The target is the conjugal transfer protein TrbA from Bacteroidota.

Target sequence: MAKIKGEKQYQLLLKKVEELMEIVNENTSENDPDFIELDVLADLVEEYETEHYPIAVPSLTEVLKLRMLELNLTQKTLAEMLGISASRVSEYLTGKSEPTLQVARKIHQKLNIDANVILGAV

Starting nanobody, numbered sequentially along the chain: QVQLVESGGGMVQPGGSLRLSCAASGFAIRFYYMSWVRRAPGKGPEWVSTIARLNGATNYADSVKGRFTISRDNAKNTLYLQMNSLKPEDTALYYCAAEGYTGDEVHWGQGTQVTVSS

The two are predicted to dock like this:
């Protein structure tokens, strides 16, 4: 049974999935070898992600990226603005980590993002 | 060239309906998380809805549950948002967004304006 066995294998397959996503577009046939390969590998990656990175719908992730675009911020300048490392910013932008209350206040104050979005209240 | 183009916005009275479209080119939306995000006047961006890549699972912000429906047509490479029972607080610029697997790059459209007023 083919399953991703660990984080190193996951990262390698994720890179291949991303490469195929640049080749496969709206005009690529479902019978195209690249489409078929992407479809199979994406299923493996998604199964691993569901098991190891359970994702609530990440409203903060999408809103952060929009605010970065609107304010012309990079991950580096966002990290400087929030007083945290670039790797912590990357984790917030991918939904892999939630901010602490201190960071959440800075996101609210500096980016004008509603607290409900930051705290994930449903 | 990757592009997202929203359409279908307009003016509508409270209780009315609109259907937003987001036509994608340069990539296959089947393999992306597709979202709608809105920005009301004087407020910051608010997530509205997401449809998951591959399995198509949907999620909604509490403020729109039961009134809005996200969907996609992979053959037309187009994302939709059906908006029913519209309220003045739904007035906003609505963006569609596409996110790949790593989250390093998110593609945004230019937005389509929805105005709900008497």
């Amino acid at each position: 049974m083919a399953k991703i066995k660990g984080e190193k294998q996951y990262q390698l397959l994720l890179k291949k999935v991303e490469e195929l996503m640049e080749i496969v577009n709206e005009n690529t046939s479902e019978n195209d070898p690249d489409f078929i390969e992407l479809d199979v590998l994406a299923d493996l990656v998604e199964e691993y992600e569901t098991e190891h990175y359970p994702i609530a719908v990440p409203s903060l992730t999408e809103v952060l990226k929009l605010r970065m675009l609107e304010l012309n911020l990079t991950q580096k300048t966002l990290a400087e603005m929030l007083g945290i490392s670039a790797s912590r910013v990357s984790e917030y932008l991918t939904g892999k980590s939630e901010p602490t209350l201190q960071v959440a206040r800075k996101i609210h104050q500096k980016l004008n993002i509603d607290a409900n979005v930051i705290l994930g209240a449903v | 060239q990757v592009q997202l183009v929203e359409s279908g916005g307009g003016m509508v009275q409270p209780g009315g309906s609109l259907r937003l479209s987001c036509a994608a080119s340069g990539f296959a939306i089947r393999f992306y998380y597709m979202s709608w995000v809105r920005r009301a006047p004087g407020k910051g961006p608010e997530w509205v809805s997401t449809i998951a890549r591959l399995n198509g699972a949907t999620n909604y912000a509490d403020s729109v549950k039961g009134r809005f429906t996200i969907s996609r047509d992979n053959a037309k490479n187009t994302l939709y948002l059906q908006m029913n029972s519209l309220k003045p607080e739904d007035t906003a610029l609505y963006y569609c967004a596409a996110e790949g697997y790593t989250g390093d790059e998110v593609h945004w459209g230019q937005g389509t304006q929805v105005t709900v007023s008497s």

Nothing here is measured: every structure and every effect on binding is a model's prediction.

## Mutant 1

Per the model, R30E, T102S and V106I together probably leave recognition of the target intact. Binder position 30, in CDR1, loses its salt bridge to target Asp39. In CDR3, Ser102 keeps a backbone hydrogen bond to target Glu18, and Ile106 lies against target Lys65 as valine did. The salt bridge may be dispensable, unless the other substitutions compensate. The starting design is retained.

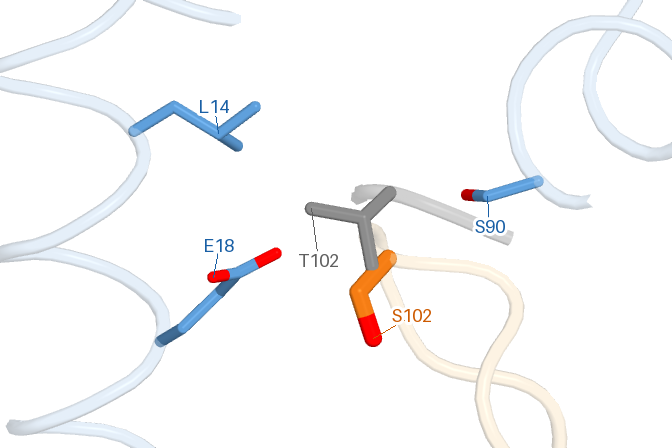
T102S near target Leu14 and Glu18, with the old side chain gray, the new one orange and target residues blue. Throughout, dashed lines are the polar contacts of just the one model drawn; the text goes by what most predictions agree on, which may be fewer bonds.

## Mutant 2

Consider F31V with T50V. Relative to the starting design, predicted affinity is greatly lowered. The binder's Phe31, in CDR1, rests on a largely nonpolar helical patch of target Met21, Phe35, Leu38, Asp39 and Ala42, whereas its Thr50, in CDR2, has no stable contact. Valine may be too small to cover the patch, although the mutant cannot be placed reliably on the target.

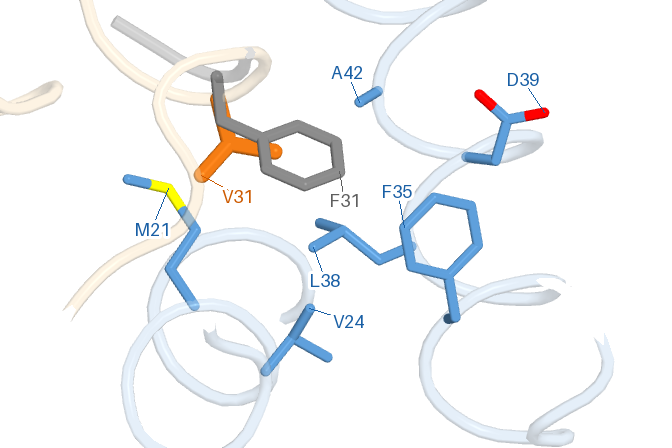
F31V among target Met21, Phe35, Leu38 and Asp39.

## Mutant 3

In the presence of Y32R, G103A and V106L, modelled binding appears diminished. Beforehand, binder Tyr32 touches target Met21, while binder Gly103 and Val106 engage target Lys65 through a backbone hydrogen bond and packing, respectively. Charged arginine may be a poor partner for methionine, but the mutant complex is too uncertain to reveal a cause.

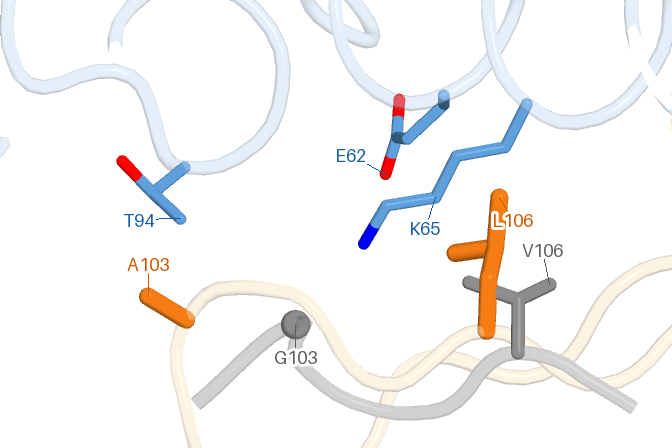
G103A and V106L beside target Glu62, Lys65 and Thr94.

## Mutant 4

The predicted effect of A28H and F31V on binding is strongly unfavorable. Binder Ala28 originally sits against target Asn25, and no dependable arrangement emerges for the mutant. F31V has now fared badly with different companions, which suggests that losing the aromatic ring is costly.

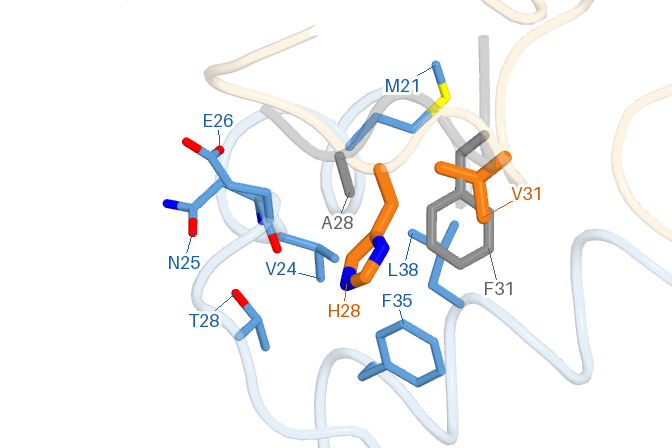
F31V and A28H with target Met21, Asn25, Glu26 and Phe35.

## Mutant 5

Once A52Y, G103S and E105S are introduced, the nanobody is predicted to bind more tightly. Neither Tyr52 in CDR2 nor the new CDR3 serines make a persistent contact here, and position 103 loses its backbone hydrogen bond to target Lys65. Elsewhere, binder Val106 gains target Glu62, and binder Trp47 leaves target Ser59. These contacts do not explain the gain. All three substitutions are carried forward in the best design so far.

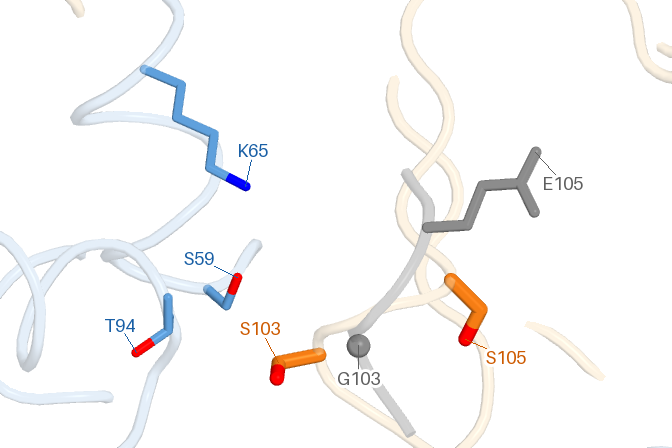
G103S and E105S near target Ser59, Lys65 and Thr94.

## Mutant 6

According to the model, F31H with T102S probably impairs recognition. Binder His31 still meets target Phe35 and Leu38 and forms a hydrogen bond to Asp39, but no longer reaches Ala42. Binder Ser102 only grazes target Glu18, where threonine packed. A new hydrogen bond, it seems, need not repay lost packing.

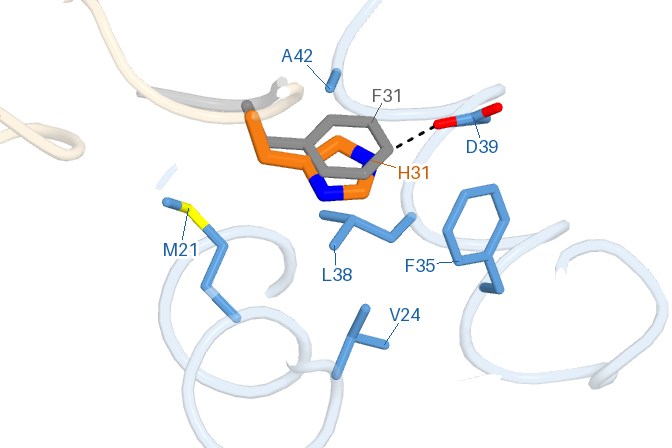
F31H facing target Phe35, Leu38, Asp39 and Ala42.

## Mutant 7

Take Y33P with Y101F. Relative to the best design so far, computed affinity is sharply lowered. The nanobody shifts on the target. Its residue 33 loses target Ile55, and its residue 101, in CDR3, leaves a site formed by target Leu14, Val17, Met21, Val45 and Glu49. Proline may distort CDR1, or the Tyr101 hydroxyl may matter; this pair cannot distinguish the two.

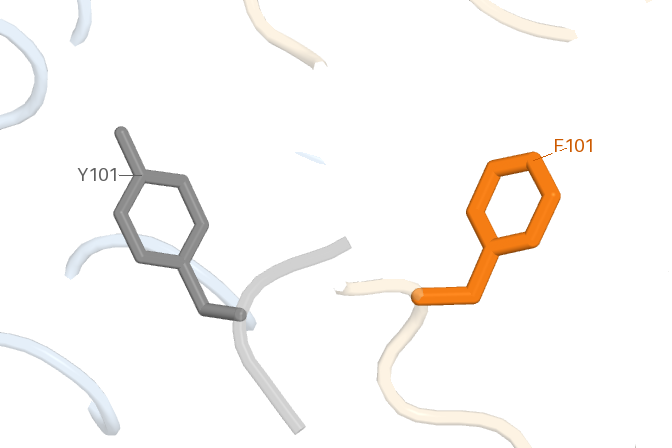
Y101F, with the old binder laid onto the new pose and no target residue close enough to draw.

## Mutant 8

With T50L, E99F and T102A present, binding appears diminished in the model. Binder positions 50 and 99 previously only skimmed the surface; now Leu50 contacts target Ile55 and Phe99 contacts target Glu62. Binder position 102 trades packing against target Glu18 for a backbone hydrogen bond to Glu49. A nonpolar ring beside a carboxylate may be a poor match, though no substitution is tested alone.

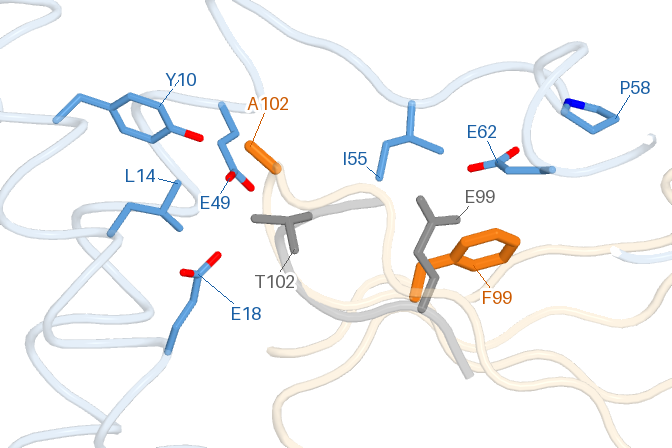
E99F and T102A with target Glu18, Glu49 and Glu62.

## Mutant 9

For E99L and D104N, both in CDR3, the predicted effect on binding is favorable. Where glutamate only brushed target Val57 and Ser59, binder Leu99 nestles against Val57 and Pro58, a nonpolar stretch of loop suited to an aliphatic side chain. Binder Asn104 reaches target Thr94, whereas aspartate had no lasting contact. Removing negative charge near target Glu62 may also help. Both substitutions join the best design so far.

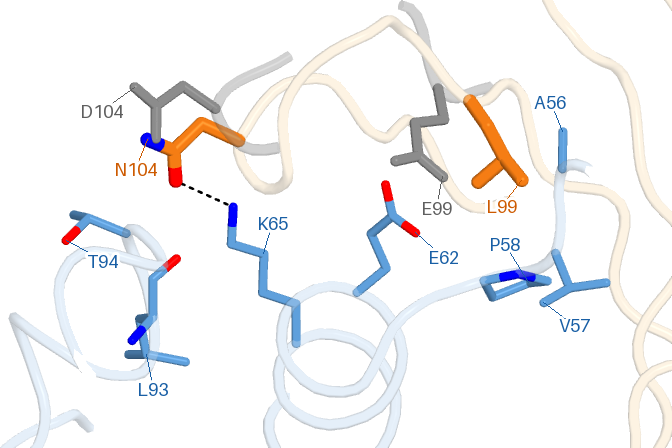
E99L and D104N beside target Val57, Pro58, Glu62 and Thr94.

## Mutant 10

Per the model, A28L with F31H probably impairs recognition of the target. Binder Leu28 extends beyond target Asn25 to Glu26 and Phe35. Binder His31 again bonds to target Asp39, but gives up Val24 and Phe35. As in mutant 6, a smaller, more polar ring seems an inadequate replacement for phenylalanine.

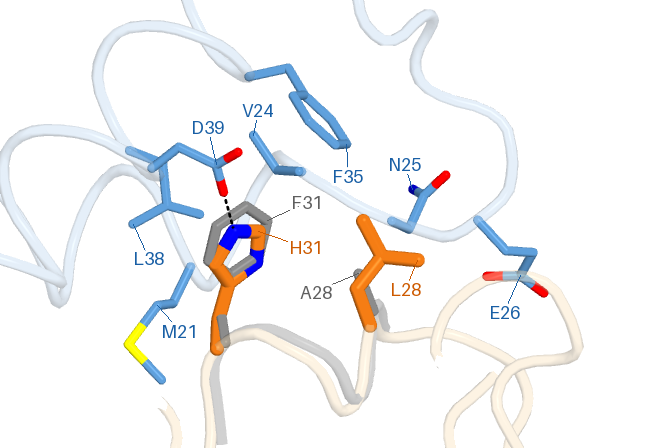
F31H and A28L among target Val24, Asn25, Phe35 and Asp39.

## Mutant 11

Consider A28G with N104G. Compared with the best design so far, predicted affinity is raised. Binder position 104 exchanges its contact with target Thr94 for backbone hydrogen bonds to Thr61, Glu62 and Lys65, and neighboring binder Ser103 also bonds to target Thr61. Lacking a side chain, glycine plausibly lets CDR3 settle closer to this helix. Binder Gly28 only brushes target Asn25 and Glu26, and its contribution is unknown. Both substitutions are kept.

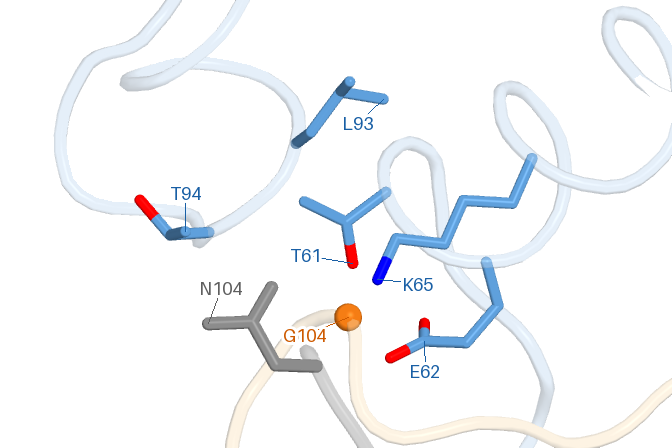
N104G alongside target Thr61, Glu62 and Lys65.

## Mutant 12

In the presence of R30Q and G104R, computed binding appears greatly diminished. Binder position 30 loses its salt bridge to target Asp39 and most of its contact with Phe35. Binder Arg104 leans on target Thr61 but retains backbone hydrogen bonding only to Lys65. Since mutant 1 tolerated losing the salt bridge, bulk at position 104 is the likelier cause.

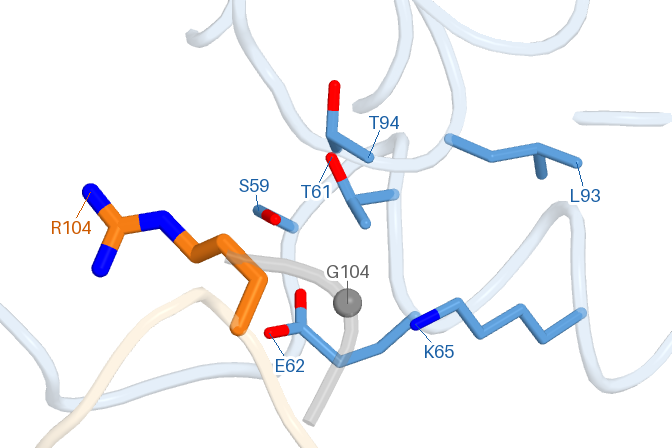
G104R near target Thr61, Glu62 and Lys65.

## Mutant 13

The expected effect of G26R and V106Y on binding is highly unfavorable. Binder Arg26, in CDR1, preserves the backbone hydrogen bond to target Glu26. Binder Tyr106 keeps target Glu62 but loses Lys65, and binder Ser35 and Val37 part from target Pro58. The large ring may unsettle the surrounding fit, although losing glycine's flexibility could also contribute.

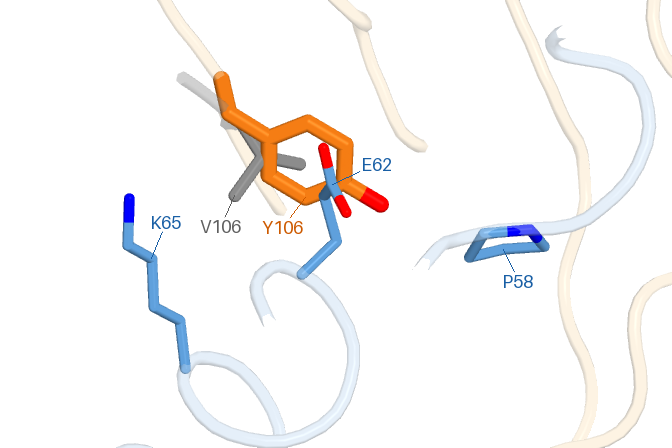
V106Y with target Pro58, Glu62 and Lys65.

## Mutant 14

Once R30S and F31M are introduced, the nanobody becomes a much weaker binder in the model. Its Arg30 and Phe31 together covered target Val24, Phe35, Leu38 and Asp39; where their replacements sit is uncertain. Methionine is nonpolar but flexible, so the result hints that this patch favors a rigid ring as well as hydrophobicity.

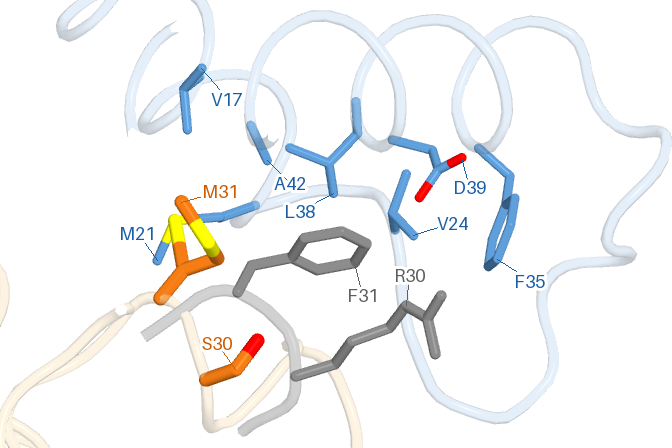
F31M and R30S near target Val24, Phe35, Leu38 and Asp39.

## Mutant 15

By the model's estimate, Y32L, L99E and T102N probably impair recognition severely. Binder Leu32 and Asn102 keep only glancing contact with target Met21 and Glu18, respectively. At binder position 99, packing against target Val57 and Pro58 gives way to a negative charge near Glu62. The likely repulsion agrees with mutant 9, though all three positions lose contact.

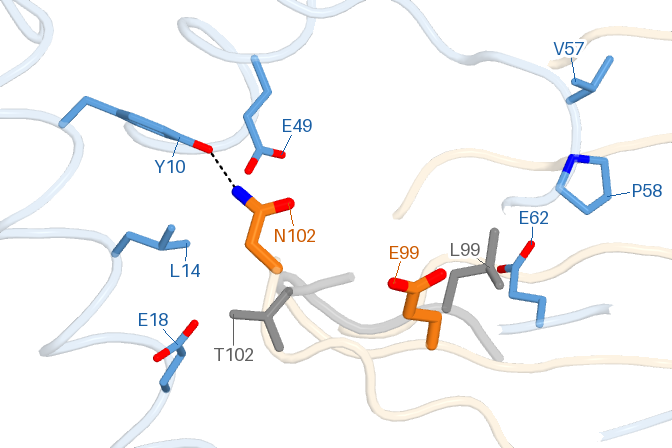
L99E and T102N with target Glu18, Val57, Pro58 and Glu62.

## Mutant 16

Take F31K with V106N. Relative to the best design so far, predicted affinity falls steeply. Lysine replaces the binder ring that met target Val24, Phe35 and Leu38, and asparagine replaces the valine against target Glu62 and Lys65. No trustworthy complex results, but both substitutions plausibly sacrifice nonpolar packing.

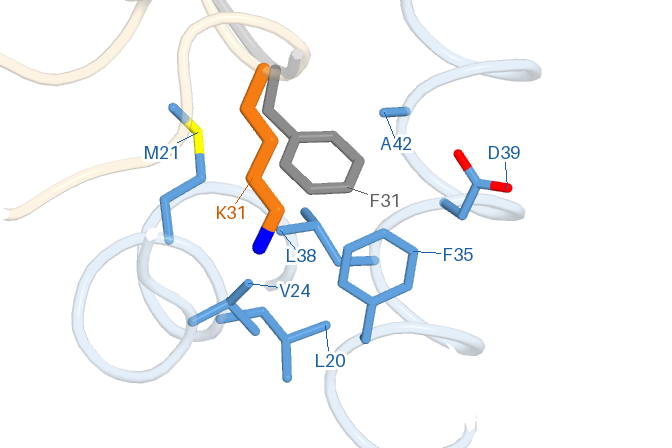
F31K near target Val24, Phe35, Leu38 and Asp39, with the mutant laid onto the earlier design's pose.

## Mutant 17

With Y33P, L99E and Y101F present, modelled binding appears greatly diminished. Beforehand, binder Tyr33 forms a hydrogen bond to target Glu49, binder Leu99 covers target Val57 and Pro58, and binder Tyr101 lies among target Leu14, Val17, Met21 and Val45. The mutant's placement is unresolved, but its outcome agrees with mutants 7 and 15.

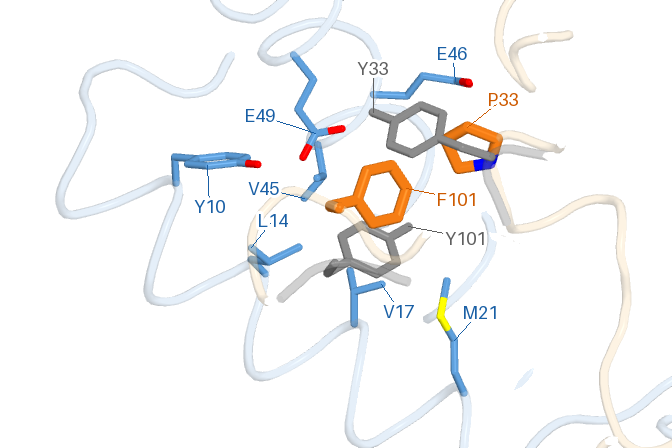
Y101F and Y33P with target Leu14, Val17, Met21, Val45 and Glu49.

## The resulting design

The best design overall is mutant 11, which differs from the start by A28G, A52Y, E99L, G103S, D104G and E105S. It is predicted to bind far better than the starting nanobody, and its interface is modelled with confidence.

Final sequence: QVQLVESGGGMVQPGGSLRLSCAASGFGIRFYYMSWVRRAPGKGPEWVSTIYRLNGATNYADSVKGRFTISRDNAKNTLYLQMNSLKPEDTALYYCAALGYTSGSVHWGQGTQVTVSS

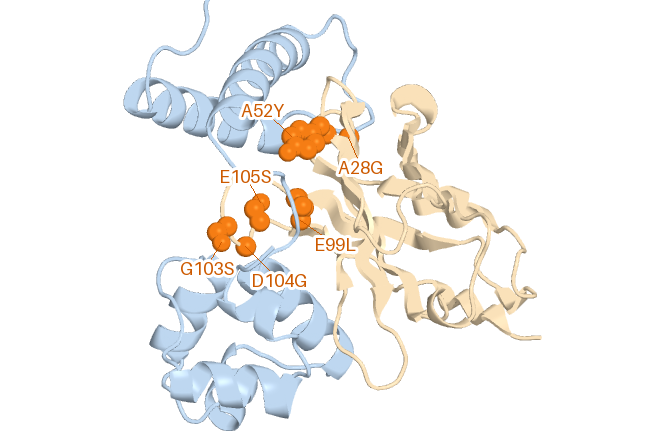
The final complex, with the target pale blue, the binder pale orange and side chains that differ from the start as orange spheres.

## What the target wants from a binder

The predictions favor nonpolar packing at three sites. Binder Phe31 covers target Val24, Phe35 and Leu38; binder Tyr101 meets target Leu14, Val17, Met21 and Val45; and binder Leu99 lies on target Val57 and Pro58. The nanobody's framework extends this surface, with Pro45, Trp47 and Trp108 contacting the target between Ile55 and Leu69.

Beside the target helix bearing Thr61, Glu62 and Lys65, the predictions favor compact binder residues: Ser103 and Gly104 for hydrogen bonding, and Val106 for packing. In the final complex, binder Tyr33 and Tyr52 add hydrogen bonds to target Glu49 and the Ala56 backbone, respectively, while binder Tyr32 and Thr102 rest against target Met21 and Glu18.

Because every mutant combines substitutions, preferences at single positions remain inferences. With that limit, the predictions argue against replacing binder Phe31, putting an acid at position 99, adding bulky residues such as Arg104 or Tyr106, and pairing Y33P with Y101F.